# Reading a Nanobody Interface One Substitution at a Time

Target, secreted endonuclease from Legionella: MLRFVVMAWAMFMLNSCAAHDERYYRLNPPELIDVMKACPEKQPRHLSCDELKPVFAEVSQMAYQLQINPQRFGSRILSLQEELGKQQALLEQNPNQPQLAADIEKKQQQLAELLAIVRWLEAPEG

Starting nanobody, with residues numbered sequentially along the chain: QVQLVESGGGLVQAEGSLRLSCLVSGDIPNSYAMGWYRQAPGKQREFVARIGFFGGKEYADSVRGRFTISKDNSKKTLYLQMGSLQPEDTAVYYCRLKTMDTYWGQGTQVTVSS

The predicted pose of the binder on its target:
């Protein structure tokens, strides 16, 4: 009796904290893979399996690109880091530049996604 | 299709050295992350060392400064140079290759006597 009441409370609390959007899964490939393995039998709560399929395809393509040509993949990372450094210095000098700030945020997201792929495929866990 | 074959294990005295090799064969991507793991009797498999896609090397604290990981891409071979070996290093050593899938070798026994 008490076990079922505790389970209901836990589910409610998890729903409140489990707002994982597409951006979250792009930055957390291991969790995306786990969710996709459970599809279609288990549907995730906030995004459907159908909604995650294009995200999974894009993440898988980035993983493939790293494995095929790591030098080119690494060059993309370095280029983003270099460009961000320059743009951040410009924004620091003149902070009131909304277009530059938006460009920085977009590049920060792209960089974070590439680094997440590297961390995932280099992870020491078996 | 992917095969990992470890070699170079054996019996060695404490403070001795050993060099492990892992030959990669089969239909593999151009690049991959590789590492060494070990499993002592009655213990879980533990991380020893890895090389990332860009040549970065990481070591478990227990082996840092004593072991050196390296890779020869032309020979498709991963190495682990083990120095200052102690009885606590006794284990089966496994080579691991990571793509979207994970591949393991069969393991090679390293036994360090006192």
């Amino acid at each position: 009796m008490l076990r079922f009441v505790v389970m209901a409370w836990a589910m409610f609390m998890l729903n409140s904290c489990a707002a994982h959007d597409e951006r979250y899964y792009r930055l957390n490939p291991p969790e995306l893979i786990d969710v996709m393995k459970a599809c279609p039998e288990k549907q995730p709560r906030h995004l459907s399996c159908d909604e995650l399929k294009p995200v999974f395809a894009e993440v898988s393509q980035m993983a493939y690109q790293l494995q095929i040509n790591p030098q080119r993949f690494g060059s993309r990372i370095l280029s983003l880091q270099e460009e961000l450094g320059k743009q951040q210095a410009l924004l620091e000098q003149n902070p009131n530049q909304p277009q530059l700030a938006a460009d920085i945020e977009k590049k920060q997201q792209q960089l974070a996604e590439l680094l997440a792929i590297v961390r995932w495929l280099e992870a020491p866990e078996g | 299709q992917v095969q990992l074959v470890e070699s170079g294990g054996g019996l060695v005295q404490a403070e001795g050295s050993l060099r492990l090799s892992c030959l990669v064969s089969g239909d593999i991507p151009n690049s991959y992350a590789m590492g060494w793991y070990r499993q002592a009797p009655g213990k879980q498999r533990e991380f020893v060392a890895r090389i990332g896609f860009f040549g970065g090397k990481e070591y478990a604290d227990s082996v840092r400064g004593r072991f050196t990981i390296s890779k020869d891409n032309s020979k498709k071979t991963l190495y682990l140079q083990m120095g200052s070996l102690q009885p606590e290093d006794t284990a089966v050593y496994y080579c691991r290759l990571k793509t979207m899938d994970t591949y393991w070798g069969q393991g090679t026994q390293v036994t360090v006597s006192s």

Nothing here was measured at the bench: the structures and the binding outcomes are all computational predictions.

## Phenylalanine in place of Ala33, histidine in place of Phe54

The starting nanobody is the first baseline. Take phenylalanine in place of Ala33, in CDR1, together with histidine in place of Phe54, in CDR2: keep or toss, binding-wise?

Result: Toss; binding is predicted to worsen, and the baseline stays as it was. In the baseline, the binder's Ala33 sits against the target's Glu122, while Phe54 lies among Leu66, Pro70, Gly74 and Val118 on the target's helices. The model finds no dependable placement for the double variant, so its new contacts can't be read. Histidine is more polar than phenylalanine and probably suits that largely nonpolar patch less well, but the two substitutions came together and neither can be blamed alone.

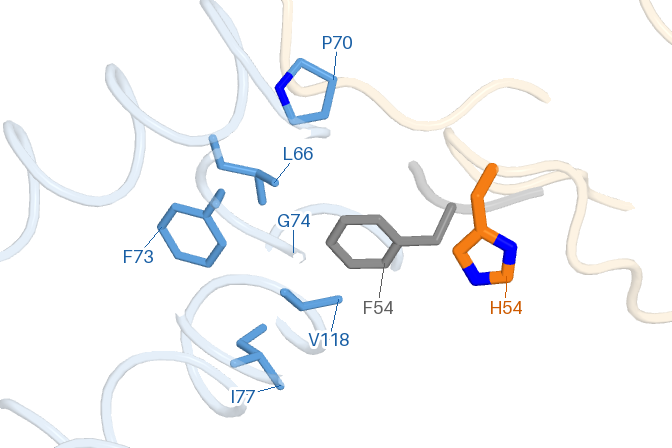
Close-up of histidine in place of Phe54, laid onto the earlier design's pose, with the old side chain gray, the new one orange and target residues including Leu66, Pro70, Gly74 and Val118 blue. In every panel, a dashed line is a polar contact in that particular model; the text follows the consensus of the predictions, so the two can differ.

## Arginine in place of Lys98

Lys98 is in CDR3. With arginine there instead, does the binder become less sticky toward the target?

Result: No, it is predicted to be about equally sticky, so the baseline keeps its lysine. Lys98 rests against the target's Leu121, and Arg98 does the same. Both side chains are long and positively charged, which probably explains why the exchange changes so little.

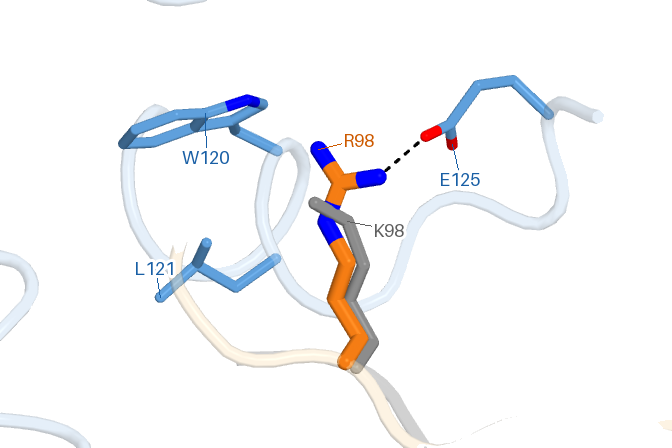
Close-up of arginine in place of Lys98, with the target's Trp120, Leu121 and Glu125.

## Asparagine in place of Pro29, leucine in place of Asn30

These neighbours are both in CDR1. Would asparagine in place of Pro29 and leucine in place of Asn30 leave the binder binding the target any differently from the baseline?

Result: Yes, more strongly, by prediction. Both substitutions are carried forward into a new baseline. Pro29 had touched the target's Gln67, and Asn29 holds no lasting contact. Asn30 had paired with Gln67 backbone to backbone, whereas Leu30 lies against Tyr64, Gln67 and Ile68. The new nonpolar contact at position 30 is the likelier source of the gain, though this design can't separate the pair. The binder's Arg96 also comes to rest on the target's Pro124.

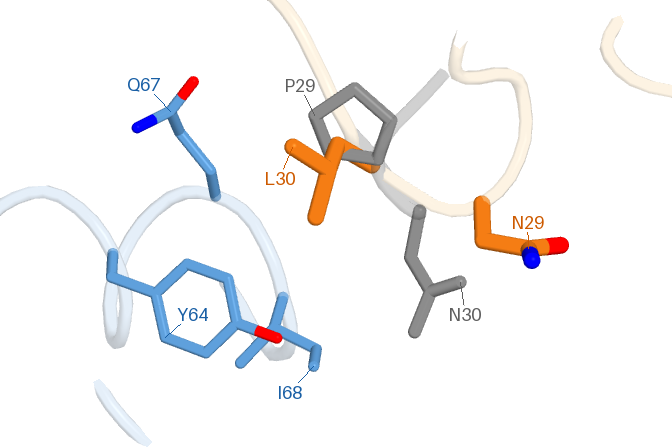
Close-up of leucine in place of Asn30 and asparagine in place of Pro29, with the target's Tyr64, Gln67 and Ile68.

## Tryptophan in place of Phe54

Position 54, in CDR2, comes up again, this time on its own. What is the likely effect of tryptophan in place of Phe54?

Result: Likely a gain in binding, so tryptophan joins the baseline. Trp54 keeps all of Phe54's neighbours on the target, Leu66, Pro70, Gly74 and Val118, and its side chain adds a hydrogen bond to the backbone of Pro70. Arg96 loses its contact with Pro124, evidently a tolerable cost. Tryptophan is larger than phenylalanine, still aromatic, and able to hydrogen-bond, which plausibly accounts for the improvement.

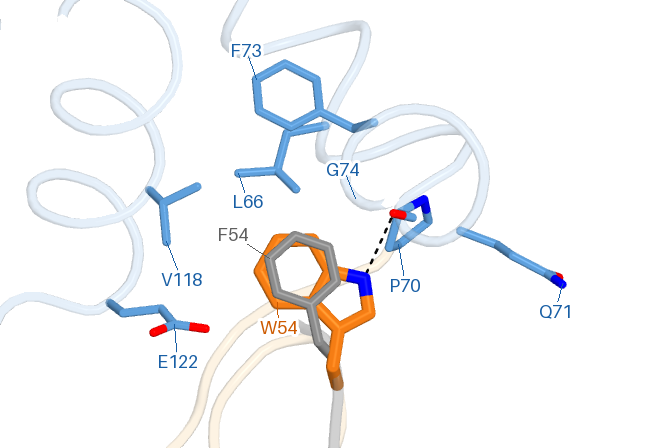
Close-up of tryptophan in place of Phe54, with target residues including Leu66, Pro70, Gly74 and Val118.

## Glutamine in place of Ser31, glutamine in place of Phe53

One substitution falls in CDR1 and the other in CDR2. How do glutamine in place of Ser31 and glutamine in place of Phe53, made together, affect how well the binder recognises the target?

Result: Recognition is predicted to suffer badly, and both are set aside. Ser31 pairs with the target's Gln67 backbone to backbone, adds a side-chain hydrogen bond to the Gln67 backbone, and touches Pro70. Phe53 lies against Leu66, Gln67, Pro70, Leu121 and Glu122, and its own backbone bonds to Glu122. The variant yields no trustworthy pose. Glutamine is polar where Phe53 offered a broad nonpolar surface, a likely handicap, but the shares of the two substitutions remain unknown.

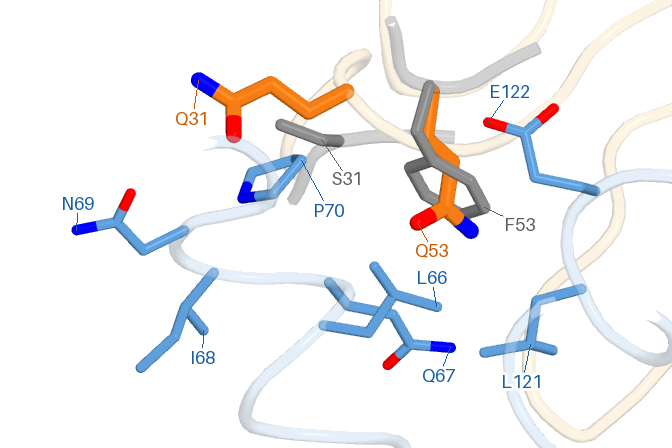
Close-up of glutamine in place of Phe53 and of Ser31, with target residues including Leu66, Gln67, Pro70, Leu121 and Glu122.

## Serine in place of Thr99

Serine in place of Thr99, in CDR3, removes a single methyl group. How does the resulting design compare with the baseline?

Result: It probably underperforms by a wide margin, and threonine stays. Thr99 makes only slight contact with the target's Gln67 and Leu121, and the serine variant settles into no reliable pose. So small a contact doesn't explain so large a predicted loss; the cause is left open.

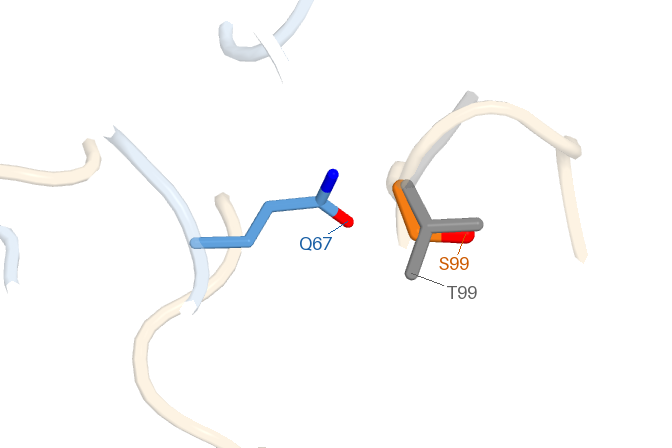
Close-up of serine in place of Thr99, laid onto the earlier design's pose, with the target's Gln67.

## Aspartate in place of Leu30

Leu30 now belongs to the baseline. Aspartate in its place: keep or toss, binding-wise?

Result: Toss; binding is expected to worsen. Leu30's contacts with the target's Tyr64, Gln67 and Ile68 disappear, and Ser31 loses its backbone pairing with Gln67. Two CDR3 residues gain something, Thr99 touching Gln67 and Met100 touching Phe56, but evidently not enough. A charged side chain is probably a poor replacement for a nonpolar one here.

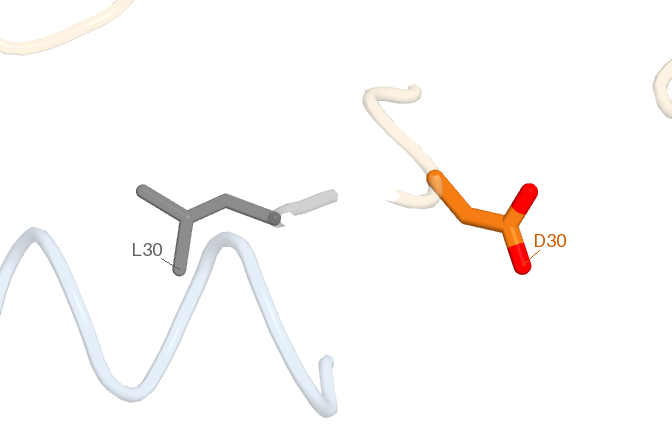
Close-up of aspartate in place of Leu30, with the old binder laid onto the new pose and no target residue close enough to be drawn.

## Alanine in place of Gly52, methionine in place of Trp54

Both positions are in CDR2. With alanine in place of Gly52 and methionine in place of Trp54, does the binder become less sticky toward the target?

Result: Yes, far less sticky, according to the prediction, and the baseline is unchanged. Gly52 only grazes the target's Glu122, while Trp54 covers Leu66, Pro70, Gly74 and Val118 and bonds to the Pro70 backbone. No convincing pose emerges for the variant. Methionine is nonpolar but not aromatic and can't replace tryptophan's hydrogen bond, a plausible weakness. The added methyl at position 52 may matter too; the design doesn't tell them apart.

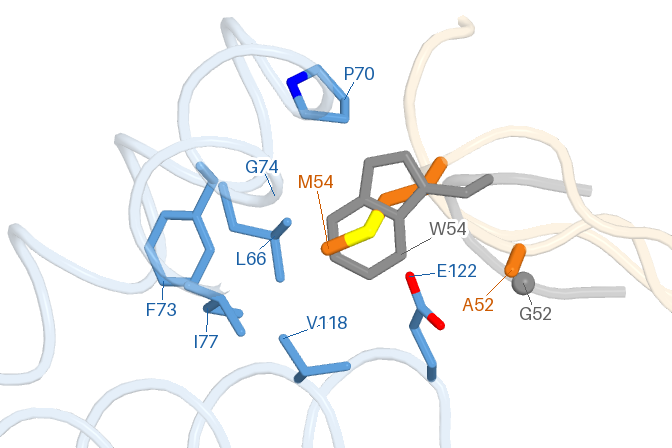
Close-up of methionine in place of Trp54 and alanine in place of Gly52, with target residues including Leu66, Pro70, Gly74, Val118 and Glu122.

## Tyrosine in place of Lys98

Arginine has already been tried at position 98. Would tyrosine in place of Lys98 leave the binder binding the target any differently from the baseline?

Result: Yes, much more weakly, by prediction, and lysine stays. In the current baseline, Lys98 lies along the target's Trp120 and Leu121. The model can't place the tyrosine variant with any assurance. Since arginine was tolerated here, the missing positive charge is a reasonable suspect.

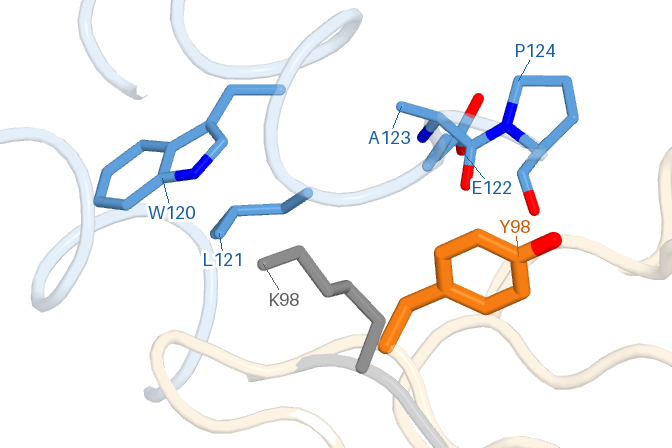
Close-up of tyrosine in place of Lys98, laid onto the earlier design's pose, with target residues including Trp120 and Leu121.

## Leucine in place of Phe53

Phe53 was last changed alongside Ser31; here it changes alone. What is the likely effect of leucine in place of Phe53?

Result: Likely no real change, so phenylalanine remains in the baseline. Leu53 keeps its contacts with the target's Leu66 and Glu122, along with the hydrogen bond from its backbone to Glu122. It gives up Gln67, Pro70 and Leu121, while the neighbouring Trp54 picks up contact with Glu122. Leucine is smaller but still nonpolar, which may be enough at this position.

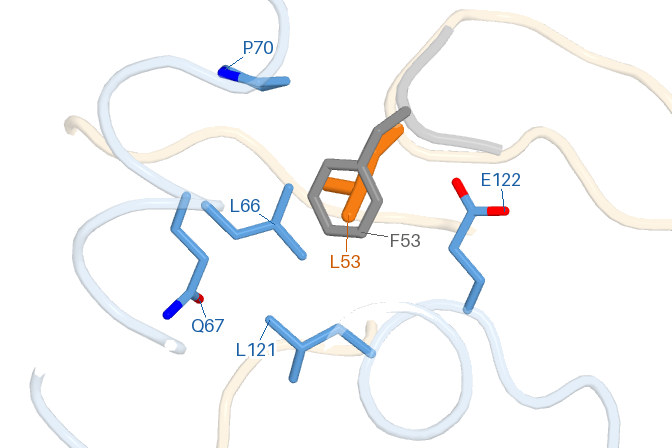
Close-up of leucine in place of Phe53, with the target's Leu66, Gln67, Pro70, Leu121 and Glu122.

## Aspartate in place of Arg50, threonine in place of Lys98

Two positively charged residues are replaced at once, one in CDR2 and one in CDR3. What do aspartate in place of Arg50 and threonine in place of Lys98 do to recognition of the target?

Result: Recognition is predicted to suffer severely, and neither is kept. Arg50's side chain bonds to the backbone of the target's Glu122 and lies against Pro124; Lys98 touches Trp120 and Leu121. The variant has no dependable pose. Aspartate reverses the charge close to the target's acidic Glu122, a likely source of repulsion, though the loss of Lys98 may contribute just as much.

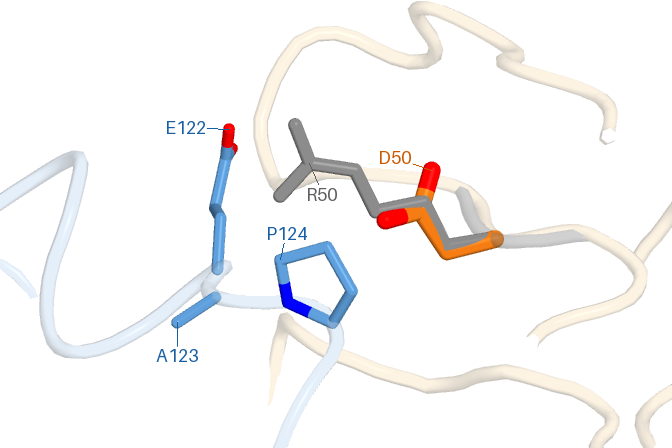
Close-up of aspartate in place of Arg50, laid onto the earlier design's pose, with the target's Glu122, Ala123 and Pro124.

## Threonine in place of Arg96

Arg96, in CDR3, uses its side chain to bond to the backbones of the target's Ala123 and Glu125. How does threonine in its place compare with the baseline?

Result: It probably outperforms the baseline, and threonine is carried forward. Thr96 has no lasting contact with the target, so both of Arg96's hydrogen bonds are gone. Others appear nearby: the binder's Tyr37 bonds to the Glu125 backbone, Lys98 bonds to the Ala123 backbone, and Met100 reaches the target's Ile33. Ser31 loses its side-chain bond to Gln67, and Met100 leaves Ala63. The smaller threonine may make room for this rearrangement, a reminder that losing a contact needn't weaken a design.

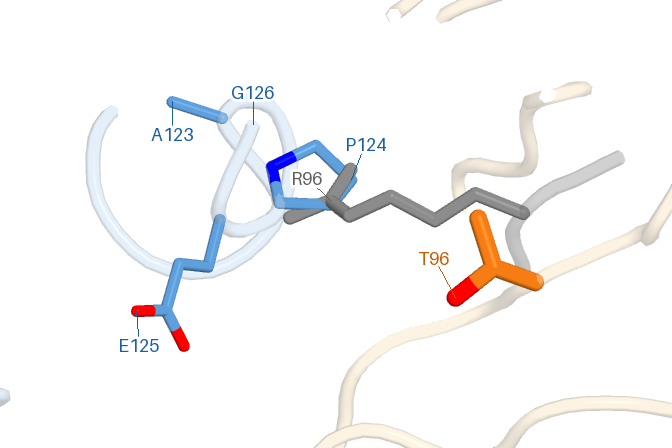
Close-up of threonine in place of Arg96, with the target's Ala123, Pro124, Glu125 and Gly126.

## Phenylalanine in place of Trp54, histidine in place of Lys98

This design returns position 54 to its starting residue and changes position 98 as well. Phenylalanine in place of Trp54 with histidine in place of Lys98: keep or toss?

Result: Toss; binding is predicted to worsen greatly. Trp54 has its four helix neighbours and its bond to the Pro70 backbone to lose, while Lys98 has Trp120, Leu121 and its bond to the Ala123 backbone. The model offers no firm pose for the pair. Histidine is shorter than lysine and usually carries less positive charge, which may hurt, but the share due to each substitution is unresolved.

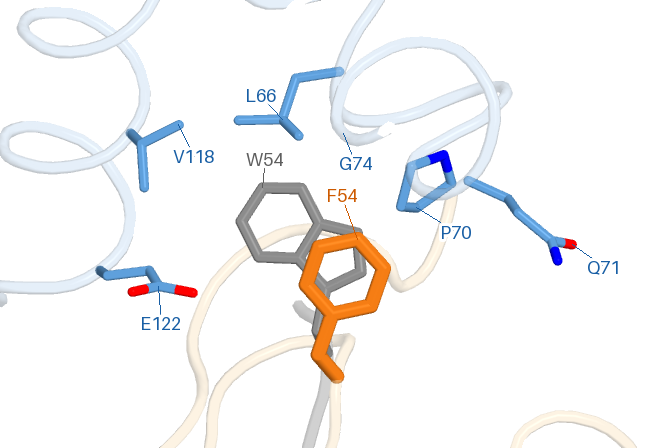
Close-up of phenylalanine in place of Trp54, laid onto the earlier design's pose, with target residues including Leu66, Pro70, Gly74 and Val118.

## Leucine in place of Ser31

Leucine served well at position 30. Placed next door, in place of Ser31, does it make the binder less sticky toward the target?

Result: Yes, far less sticky, in the model's estimate, and serine stays. Ser31 pairs with the target's Gln67 backbone to backbone and sits against Pro70. With leucine, no pose can be trusted. Leucine is much bulkier than serine and may not fit where the two backbones run so close.

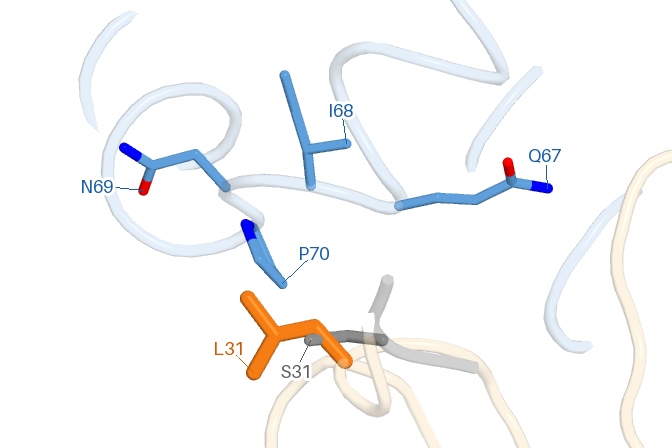
Close-up of leucine in place of Ser31, with the target's Gln67, Ile68, Asn69 and Pro70.

## Threonine in place of Leu30

Would threonine in place of Leu30 leave the binder binding the target any differently from the baseline?

Result: Yes, much more weakly, by prediction, so leucine stays. Thr30 still touches the target's Gln67 and Ile68 but no longer reaches Tyr64. Ser31 gains a side-chain bond to the Gln67 backbone, and Lys98 trades its bond to the Ala123 backbone for one to Trp120. Threonine is smaller and more polar than leucine, which points toward a loss, but these modest shifts don't fully explain its size.

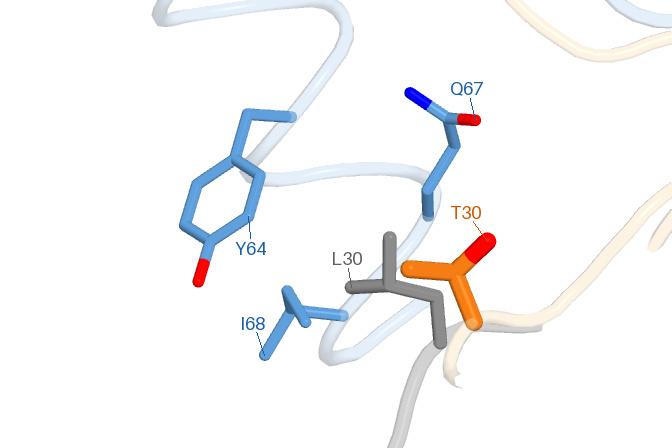
Close-up of threonine in place of Leu30, with the target's Tyr64, Gln67 and Ile68.

## Asparagine in place of Leu30

Asparagine is the residue the starting nanobody had at position 30. What is the likely effect of putting it back in place of Leu30?

Result: Likely a large loss in binding, and leucine is retained. Leu30's contacts with the target's Tyr64, Gln67 and Ile68 have no readable replacement, because the variant gives no settled pose. Asparagine is polar, probably a disadvantage where leucine makes nonpolar contact. The comparison also supports leucine's part in the earlier paired gain, although other residues have changed since then.

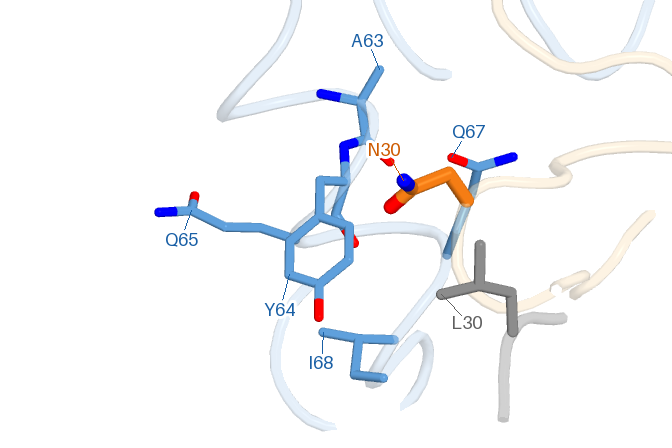
Close-up of asparagine in place of Leu30, laid onto the earlier design's pose, with target residues including Tyr64, Gln67 and Ile68.

## Phenylalanine in place of Leu30

Phenylalanine is nonpolar like leucine, but larger. How does phenylalanine in place of Leu30 affect the binder's recognition of the target?

Result: Recognition is predicted to suffer, and leucine stays. Phe30 keeps none of Leu30's lasting contacts with Tyr64, Gln67 and Ile68, and Met100 loses the target's Ile33. Lys98 does form a salt bridge with the target's Glu125, without rescuing the design. Phenylalanine's extra bulk is the likely difficulty, suggesting that being nonpolar isn't enough here.

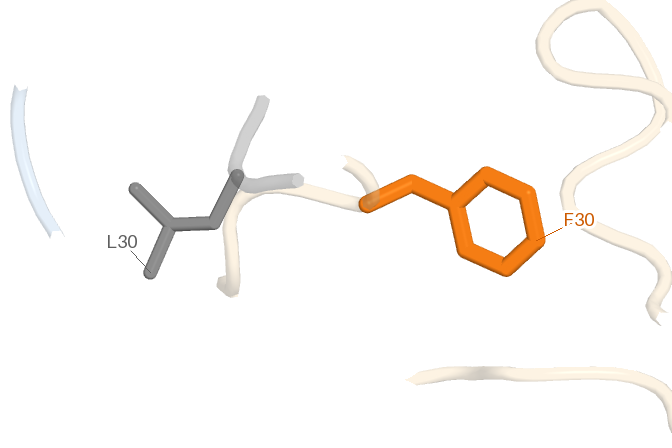
Close-up of phenylalanine in place of Leu30, with the old binder laid onto the new pose and no target residue close enough to be drawn.

## Isoleucine in place of Ala33

Ala33 was last changed together with Phe54. How does isoleucine in place of Ala33, on its own, compare with the baseline?

Result: It probably underperforms by a wide margin, and alanine stays. Like Ala33, the binder's new Ile33 rests on the target's Glu122. The losses lie elsewhere: Met100 leaves the target's own Ile33 and Phe56, and Lys98 no longer lies against Trp120, though its side chain now bonds to the Trp120 backbone. Ser31 gains a side-chain bond to Gln67's backbone. Isoleucine's added bulk may be disturbing the CDR3 contacts.

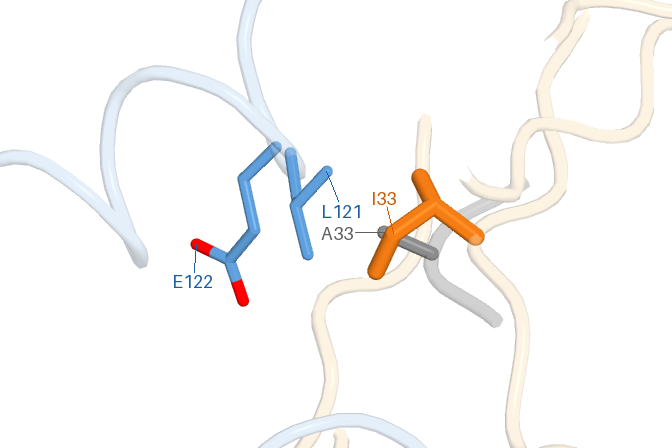
Close-up of isoleucine in place of Ala33, with the target's Leu121 and Glu122.

## Valine in place of Ala33

Valine is intermediate in size between alanine and isoleucine. Valine in place of Ala33: keep or toss, binding-wise?

Result: Toss; binding is predicted to worsen, though less severely than with isoleucine. Val33 keeps the contact with Glu122, and Ser31 again gains its side-chain bond to Gln67's backbone, but Met100 again loses the target's Ile33 and Phe56. Side-chain size is once more the likely problem.

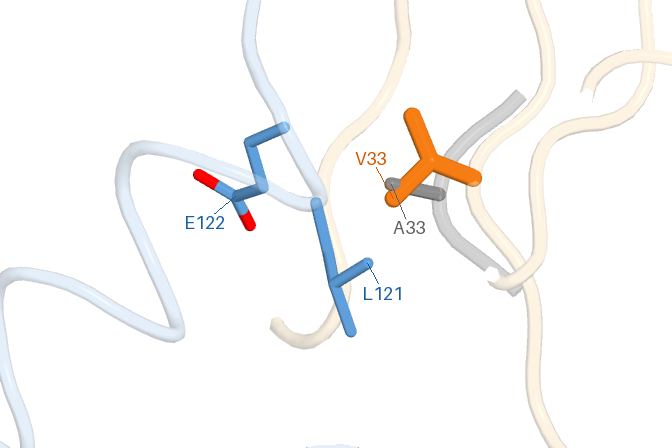
Close-up of valine in place of Ala33, with the target's Leu121 and Glu122.

## The best design overall

The best design is the baseline as it now stands, with four substitutions from the start: asparagine in place of Pro29, leucine in place of Asn30, tryptophan in place of Phe54 and threonine in place of Arg96. It is predicted to bind far better than the starting nanobody.

Final design: QVQLVESGGGLVQAEGSLRLSCLVSGDINLSYAMGWYRQAPGKQREFVARIGFWGGKEYADSVRGRFTISKDNSKKTLYLQMGSLQPEDTAVYYCTLKTMDTYWGQGTQVTVSS

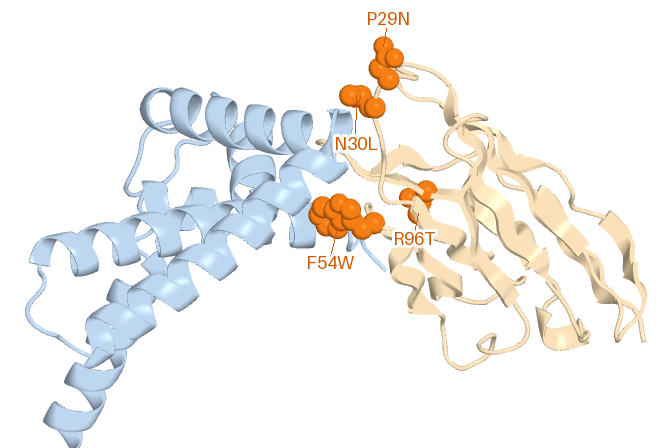
The whole final complex, with the target pale blue, the binder pale orange, and the side chains that differ from the start shown as orange spheres.

## What this target wants from a binder

The predictions favor a nonpolar surface from CDR1 and CDR2 against the target's helices. At position 30 they favor leucine, facing Tyr64, Gln67 and Ile68; aspartate, asparagine, threonine and the larger phenylalanine all fare worse. At position 54 they favor a large aromatic side chain, tryptophan above phenylalanine, against Leu66, Pro70, Gly74 and Val118. Histidine and methionine did poorly there, but only alongside other changes. Position 53 accepts phenylalanine or leucine, while glutamine was tested only in a failing pair.

Between these, small residues look best. Alanine at position 33 is preferred to valine or isoleucine, and serine at position 31, paired with the Gln67 backbone, is preferred to leucine.

Toward the target's Trp120 to Glu125 stretch, the predictions favor a long, positively charged residue at position 98: lysine and arginine come out level, and tyrosine is much worse. Arg50 bonds to the Glu122 backbone and is probably worth keeping, though its only test was shared with a change at Lys98. Position 96 does better with threonine than with arginine, despite the lost hydrogen bonds. Thr99 is best left alone, for reasons the contacts don't show. In the final model, Tyr37, Met100 and Asp101, the last in a salt bridge with the target's Lys37, also contribute contacts, but none of them was varied.

Overall, the predictions warn against polar or charged side chains at position 30, added bulk at positions 31 and 33, and loss of the positive charge at position 98.